Mutations in a minibinder against a Robertmurraya proteinase inhibitor

The target was an intracellular proteinase inhibitor from Robertmurraya, represented by this sequence: MKKWLFMITIMFILIPSMGYAKEEAAFKNIVVDGGSGNYKVRGDAHIGKDYFYYSVEDGHTQFIEETKIQTGKAFGNAYPFVITISIPKEKLPKNGSLIMNLYTKSEKGEIQQSHPVVLEVFE

The starting binder had this sequence: QEEREFRERYKDRPLIQFIYRLLRQRRYELAFALMEQFLENPEKYGFTEEDKELYEEWKRKYLQ

Structure prediction before any mutation:
Amino acid sequence: MKKWLFMITIMFILIPSMGYAKEEAAFKNIVVDGGSGNYKVRGDAHIGKDYFYYSVEDGHTQFIEETKIQTGKAFGNAYPFVITISIPKEKLPKNGSLIMNLYTKSEKGEIQQSHPVVLEVFE
Amino acid sequence: QEEREFRERYKDRPLIQFIYRLLRQRRYELAFALMEQFLENPEKYGFTEEDKELYEEWKRKYLQ
Repeated sequence: MKKWLFMITIMFILIPSMGYAKEEAAFKNIVVDGGSGNYKVRGDAHIGKDYFYYSVEDGHTQFIEETKIQTGKAFGNAYPFVITISIPKEKLPKNGSLIMNLYTKSEKGEIQQSHPVVLEVFE
Repeated sequence: QEEREFRERYKDRPLIQFIYRLLRQRRYELAFALMEQFLENPEKYGFTEEDKELYEEWKRKYLQ
């Protein structure tokens, strides 16, 4: 048996197993209350950073630009949050879906741990 | 033309139309994360087994 096959097999086993075993949701227990432009989003952030971001969109228009939430906690602790969203009724989408994006950023500024939240569906 | 036919087929499905819009913007990770949430709780979002077939078709088309 060639040494190359042994090395390749070990790499494949280690990489997939590590990826699946350690991933936890960064945003948990998400509850959305409200409607018609006034929403309250509750949840817990488990993000390993002392901040995260949100924005609100419908895929065409950005209703709330990127907004930073400072958690102020050490790594590994759950941070309970409440985000209040207010969009004037006249600016709401007439149809489609309103989504809040929750996310963090890498040190290079790349979006990470993205978690979409449905605020309301307009029909 | 394909977009127009899609919009007619799913005119009463705003969540599916939203995901399609994300796919057209090349926001694949967000689109699939959102669709997976809908399929995990299909009664809440009005999703069916037919929509699961659409999800699998989109995965083949947009994800390697």

All structures and outcomes below were computed from models of the interface rather than measured.

The first variant, Leu34Val+Gln37Leu, had a far tighter predicted hold on the target and became the parent. The starting binder had no reliable pose, whereas Val34 and Leu37, both in binder helix 3, packed against target Pro116. Nonpolar side chains plausibly suited the proline ring, although neither mutation was tested alone.

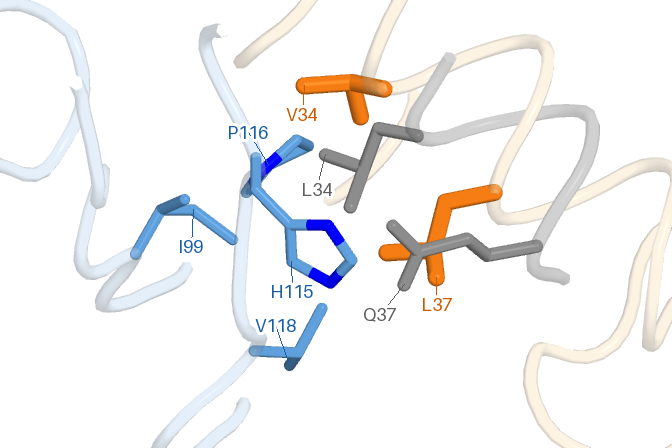
Leu34Val+Gln37Leu, with old side chains gray, new ones orange, and target Ile99, His115, Pro116 and Val118 blue. Dashes in these pictures mark polar contacts in a single prediction; the discussion ignores those that don't recur across predictions.

Met35Leu+Leu37Ala appeared to impair predicted binding severely and was discarded. In the parent's helix 3, Met35 made no stable target contact and Leu37 lay against target Pro116. The variant could not be placed reliably, leaving the cause unclear.

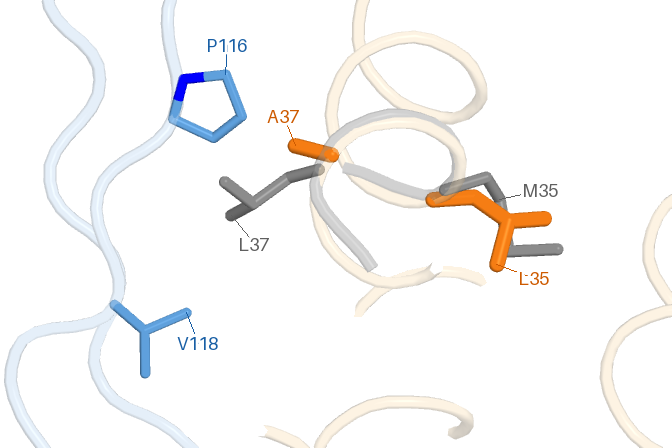
Met35Leu+Leu37Ala laid onto the parent's pose, beside target Pro116 and Val118.

Under Lys44Glu+Trp58Phe, predicted affinity went down, and the parent was kept. Neither binder position, 44 in a loop or 58 in helix 4, held a steady target contact before or after. Binder Leu30 lost its packing against target Pro116, suggesting an indirect effect.

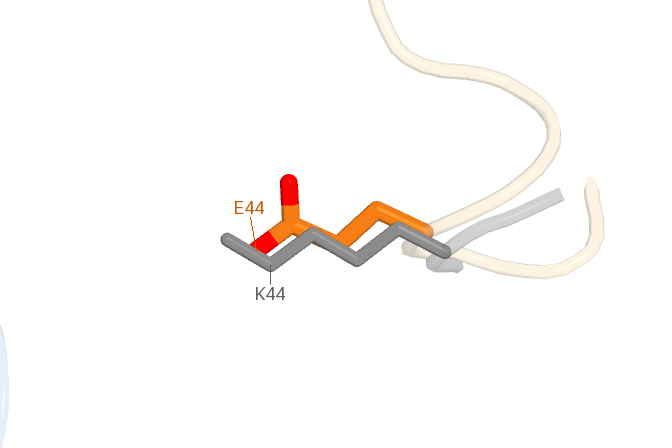
Lys44Glu, with no target residue near enough to be drawn.

Modelled binding after Leu37Ala+Lys44Glu improved greatly, and this variant became the parent, retaining Val34. Binder Ala37 still met target Pro116, while Glu44 now grazed target His115. The pose shifted: binder Glu29 and Leu30 gained packing against target Ile111, and Glu29 hydrogen-bonded to its backbone. Binder Pro14, Leu15 and Leu30 lost contacts with target Gly96, Val121 and Asn101, respectively. Both mutations had appeared in losing variants, so the gain may have depended on their pairing and the new pose.

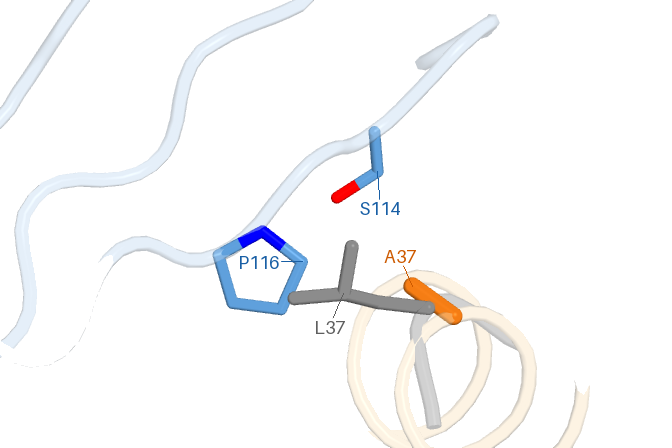
Leu37Ala beside target Ser114 and Pro116, with the old binder laid onto the new pose.

With Glu44His+Tyr45Phe, the predicted hold was far looser, and the parent stayed. The binder's loop residue Tyr45 had packed against target Pro116 and Val118 and hydrogen-bonded to the Pro116 backbone. The variant had no dependable pose, possibly because phenylalanine lacks the hydroxyl for that bond, though His44 may have contributed.

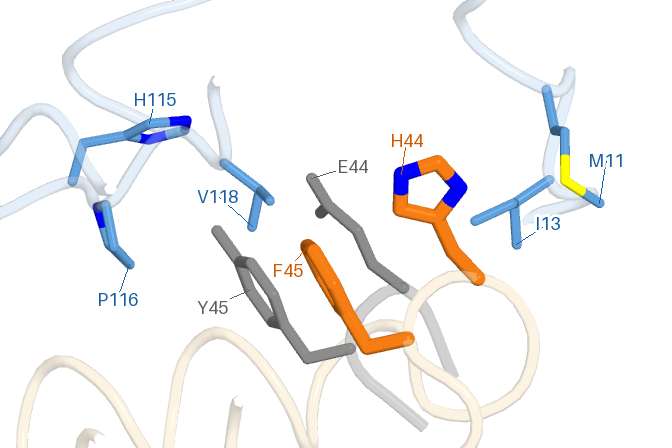
Glu44His+Tyr45Phe with target His115, Pro116 and Val118.

Arg21Asn+Phe38Pro appeared to weaken modelled binding sharply and was dropped. In binder helix 2, Asn21 preserved arginine's hydrogen bond to the target Asp58 backbone and its packing against target Gly59. Pro38, however, lost phenylalanine's contact with target Pro116 and may have distorted helix 3. Although contacts formed elsewhere, binder Glu29 stopped packing against target Ile111.

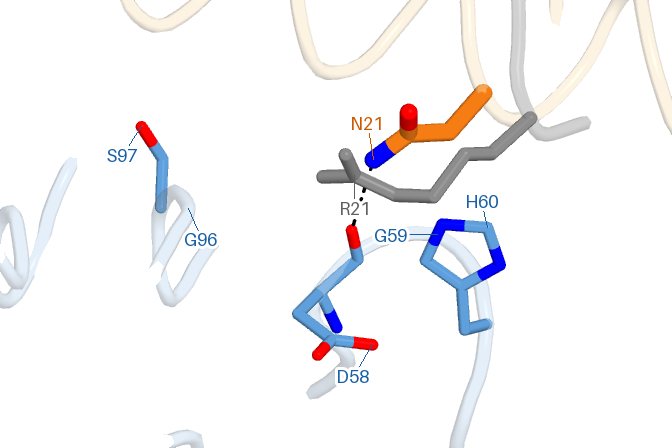
Arg21Asn near target Asp58, Gly59 and His60.

Under Glu29Arg+Leu30Gly, computed affinity fell steeply, and the parent was retained. Both helix 3 positions had engaged target Ile111, and the variant lacked a reliable pose. Reversing one side chain's charge and removing its hydrophobic neighbour probably undid that patch.

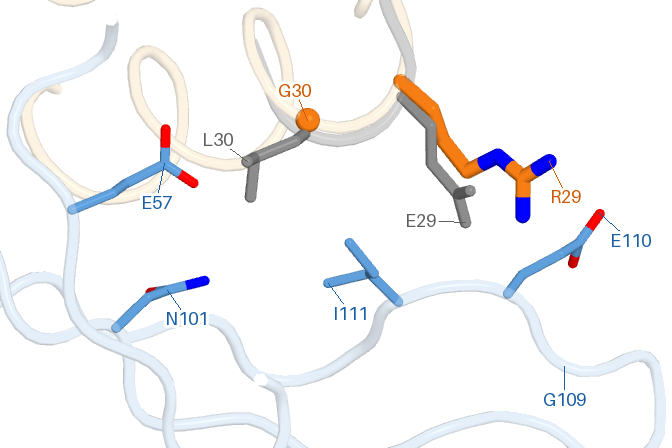
Glu29Arg+Leu30Gly laid onto the parent's pose, near target Asn101, Glu110 and Ile111.

Predicted binding after Arg21Leu+Leu22Met deteriorated greatly, so neither mutation was kept. Binder Leu21 rested against target Gly59 and His60, but its nonpolar side chain could not replace arginine's hydrogen bond to target Asp58. Met22 packed against target Gly59, which Leu22 had only brushed. The pose moved, adding contacts for binder Pro14 and Leu15 but separating Phe38 from target Pro116.

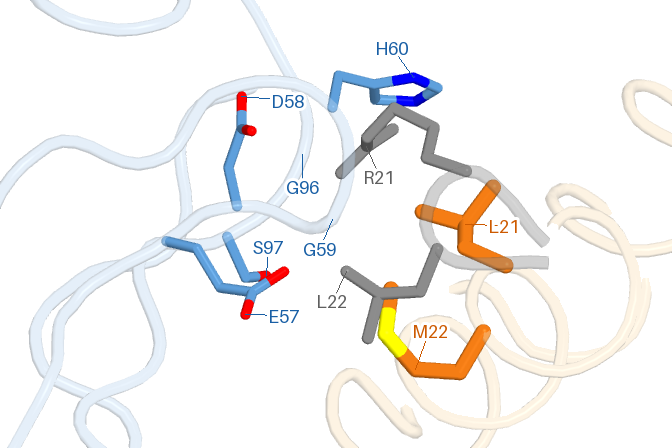
Arg21Leu+Leu22Met with target Glu57, Asp58, Gly59 and His60.

Asp12Gly+Glu29Pro left the modelled hold much looser and was rejected. Binder loop position 12 had no stable target contact in either form. Pro29 lost both the hydrogen bond and the packing with target Ile111, a likely cost. Binder Tyr45 also stopped packing against target Pro116, while the Pro14 backbone gained a hydrogen bond to target Ser97.

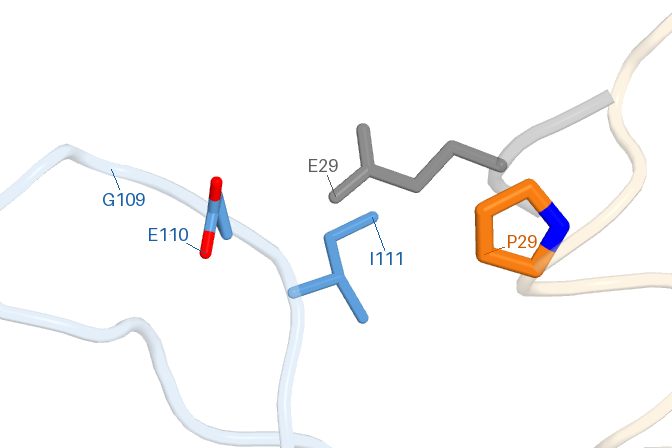
Glu29Pro beside target Gly109, Glu110 and Ile111.

Glu29Gly+Glu44Ala appeared to impair computed binding heavily, leaving the parent in place. It removed the glutamates that had bonded to target Ile111 and grazed target His115, and no trustworthy pose emerged. Glu29 had the more substantial contacts, making it the likelier cause.

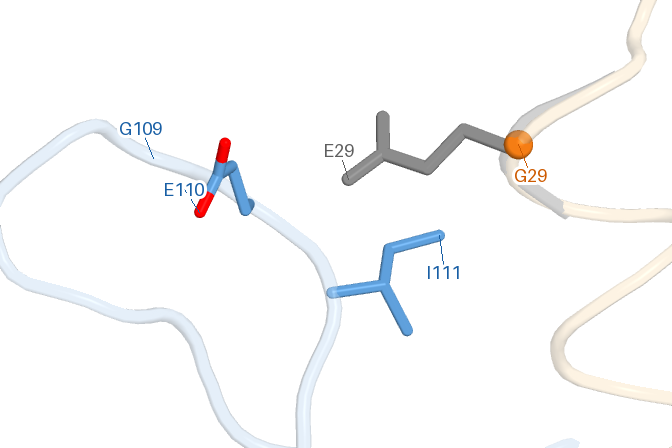
Glu29Gly laid onto the parent's pose, with target Gly109, Glu110 and Ile111.

Under Leu22Met+Leu30Val, expected affinity dropped sharply, and the variant was set aside. Met22 again packed against target Gly59, and the shorter Val30 still reached target Ile111, but binder Glu29 lost its packing there. Binder Gln25 switched its hydrogen bond from the backbone of target Gly59 to that of His60. Even conservative replacements thus seemed able to unsettle neighbouring contacts.

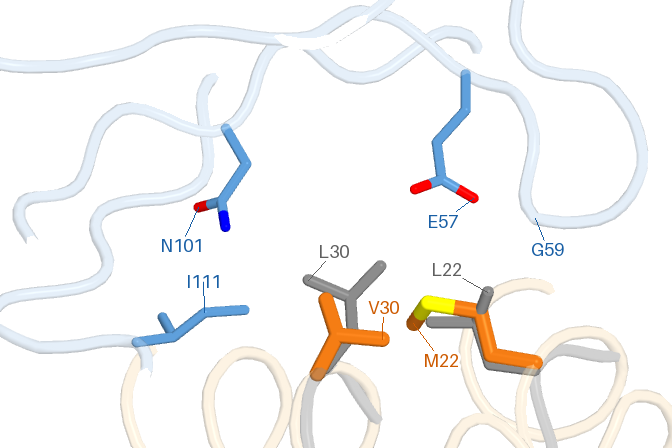
Leu22Met+Leu30Val with target Glu57, Gly59, Asn101 and Ile111.

Modelled binding after Leu15Ile+Ala33Ser became far weaker, and the parent stood. In binder helix 2, Ile15 kept leucine's contact with target Val118 and added Pro116. In helix 3, Ser33 hydrogen-bonded to target Ser114, which alanine had scarcely reached. Binder Glu44 and Tyr45 gained hydrogen bonds to target His115, but binder Ala37 and Phe38 both came off target Pro116. The added polar contacts apparently did not compensate for that packing.

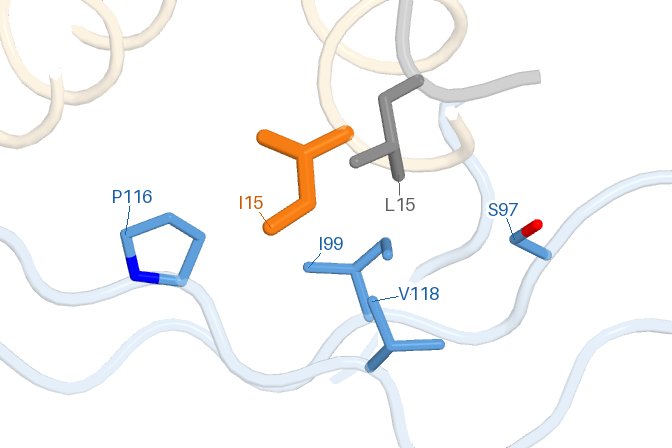
Leu15Ile among target Ser97, Ile99, Pro116 and Val118.

With Arg21Lys+Tyr45Lys, the computed hold loosened greatly, and neither mutation was carried forward. Both original residues had hydrogen-bonded to the target backbone, and the variant could not be positioned with confidence. Lysine kept the charge at binder position 21, but at 45 it offered no aromatic ring to cover target Pro116 and Val118, which may have mattered more.

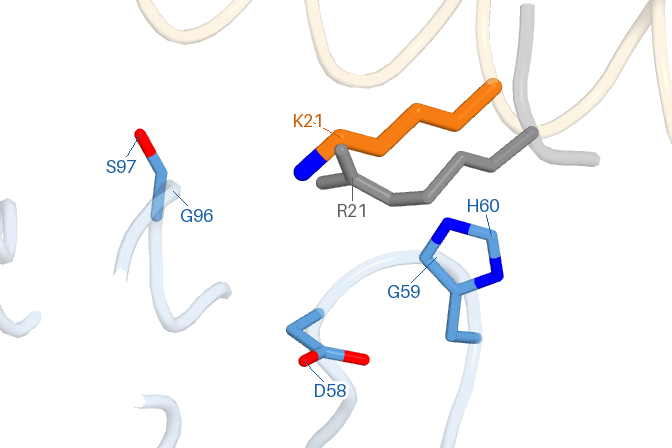
Arg21Lys near target Asp58, Gly59 and His60.

Leu22Asn+Glu29Met appeared to damage predicted binding severely and was discarded. Binder Leu22 had only skimmed target Glu57 and Gly59, whereas Glu29 had hydrogen-bonded to the target Ile111 backbone. Methionine lacks the carboxylate suited to that bond, one possible reason that no reliable pose was found.

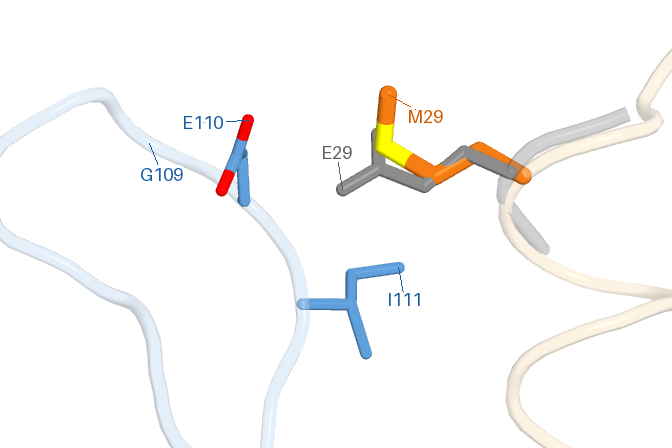
Glu29Met beside target Gly109, Glu110 and Ile111.

Under Leu30Trp+Asn41Asp, predicted affinity declined, and the parent was kept. The larger Trp30 retained contact with target Ile111 and also reached target Asn101 and Tyr103, while binder loop position 41 made no steady contact either way. Binder Leu15 and Ala33 gained packing, but Phe38 left target Pro116, a loss that may have outweighed these additions.

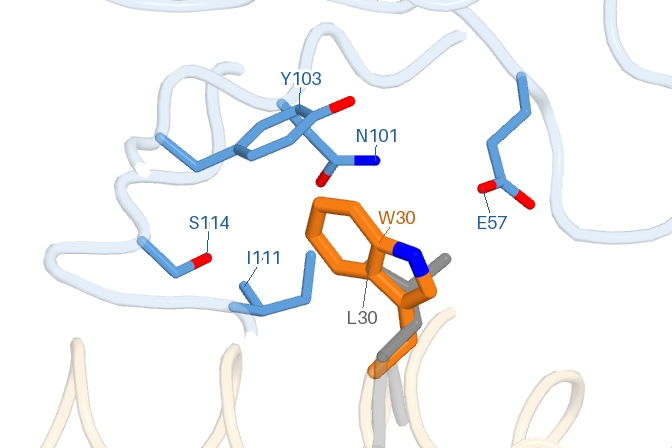
Leu30Trp among target Asn101, Tyr103 and Ile111.

Computed binding after Arg21Phe+Leu30Phe deteriorated drastically, and the variant was rejected. It had no dependable pose. Phe21 could not supply arginine's hydrogen bond to target Asp58, and Phe30 may have fitted target Ile111 less well than leucine, but the two effects could not be separated.

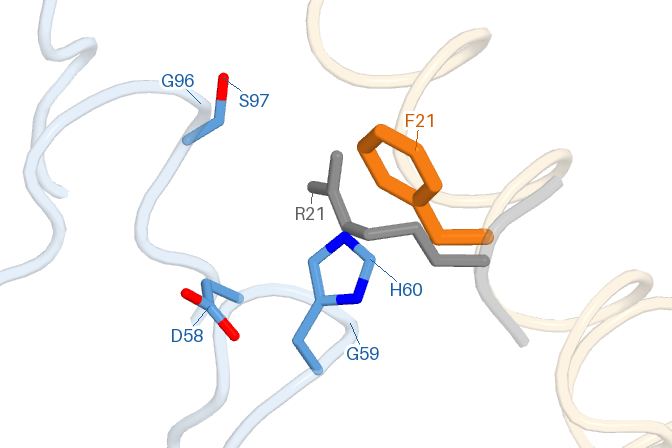
Arg21Phe near target Asp58, Gly59 and His60.

The best design overall was Leu34Val+Gln37Ala+Lys44Glu, which had a confidently modelled interface and far better predicted binding than the start. Its sequence was: QEEREFRERYKDRPLIQFIYRLLRQRRYELAFAVMEAFLENPEEYGFTEEDKELYEEWKRKYLQ

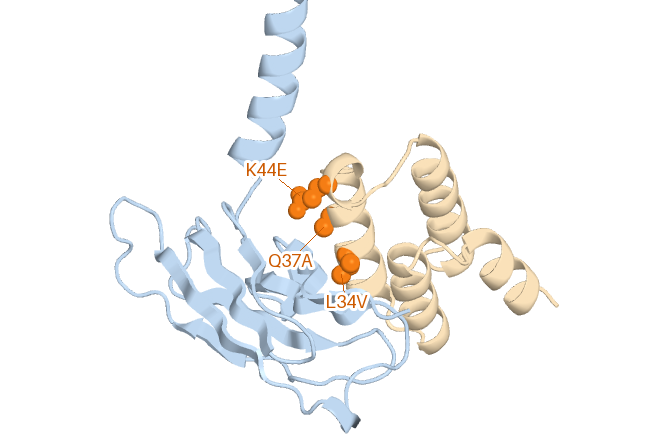
The final complex, with the target pale blue, the binder pale orange and the side chains of Leu34Val+Gln37Ala+Lys44Glu as orange spheres.

Because mutations came in pairs, preferences at single positions remain inferences. The predictions favoured nonpolar cover for target Pro116, from compact binder Val34 and Ala37 and aromatic Phe38 and Tyr45, with the tyrosine also bonding to the target backbone. Binder Pro14 and Leu15 extended the hydrophobic surface to target Val121 and Val118. At target Ile111, the models favoured a hydrogen-bonding glutamate at binder position 29 beside a leucine at 30. Along target Glu57 to Gly59, the best design used packing from binder Phe18, hydrogen bonds from Arg21 and Gln25 to the target backbone, and a salt bridge from Arg27 to target Glu57, although of these only Arg21 was varied.

The predictions disfavoured variants that put proline or glycine into helix 3, replaced binder Arg21, Glu29 or Tyr45, or resized Leu30, as well as those that gained new contacts while losing packing against target Pro116 or Ile111.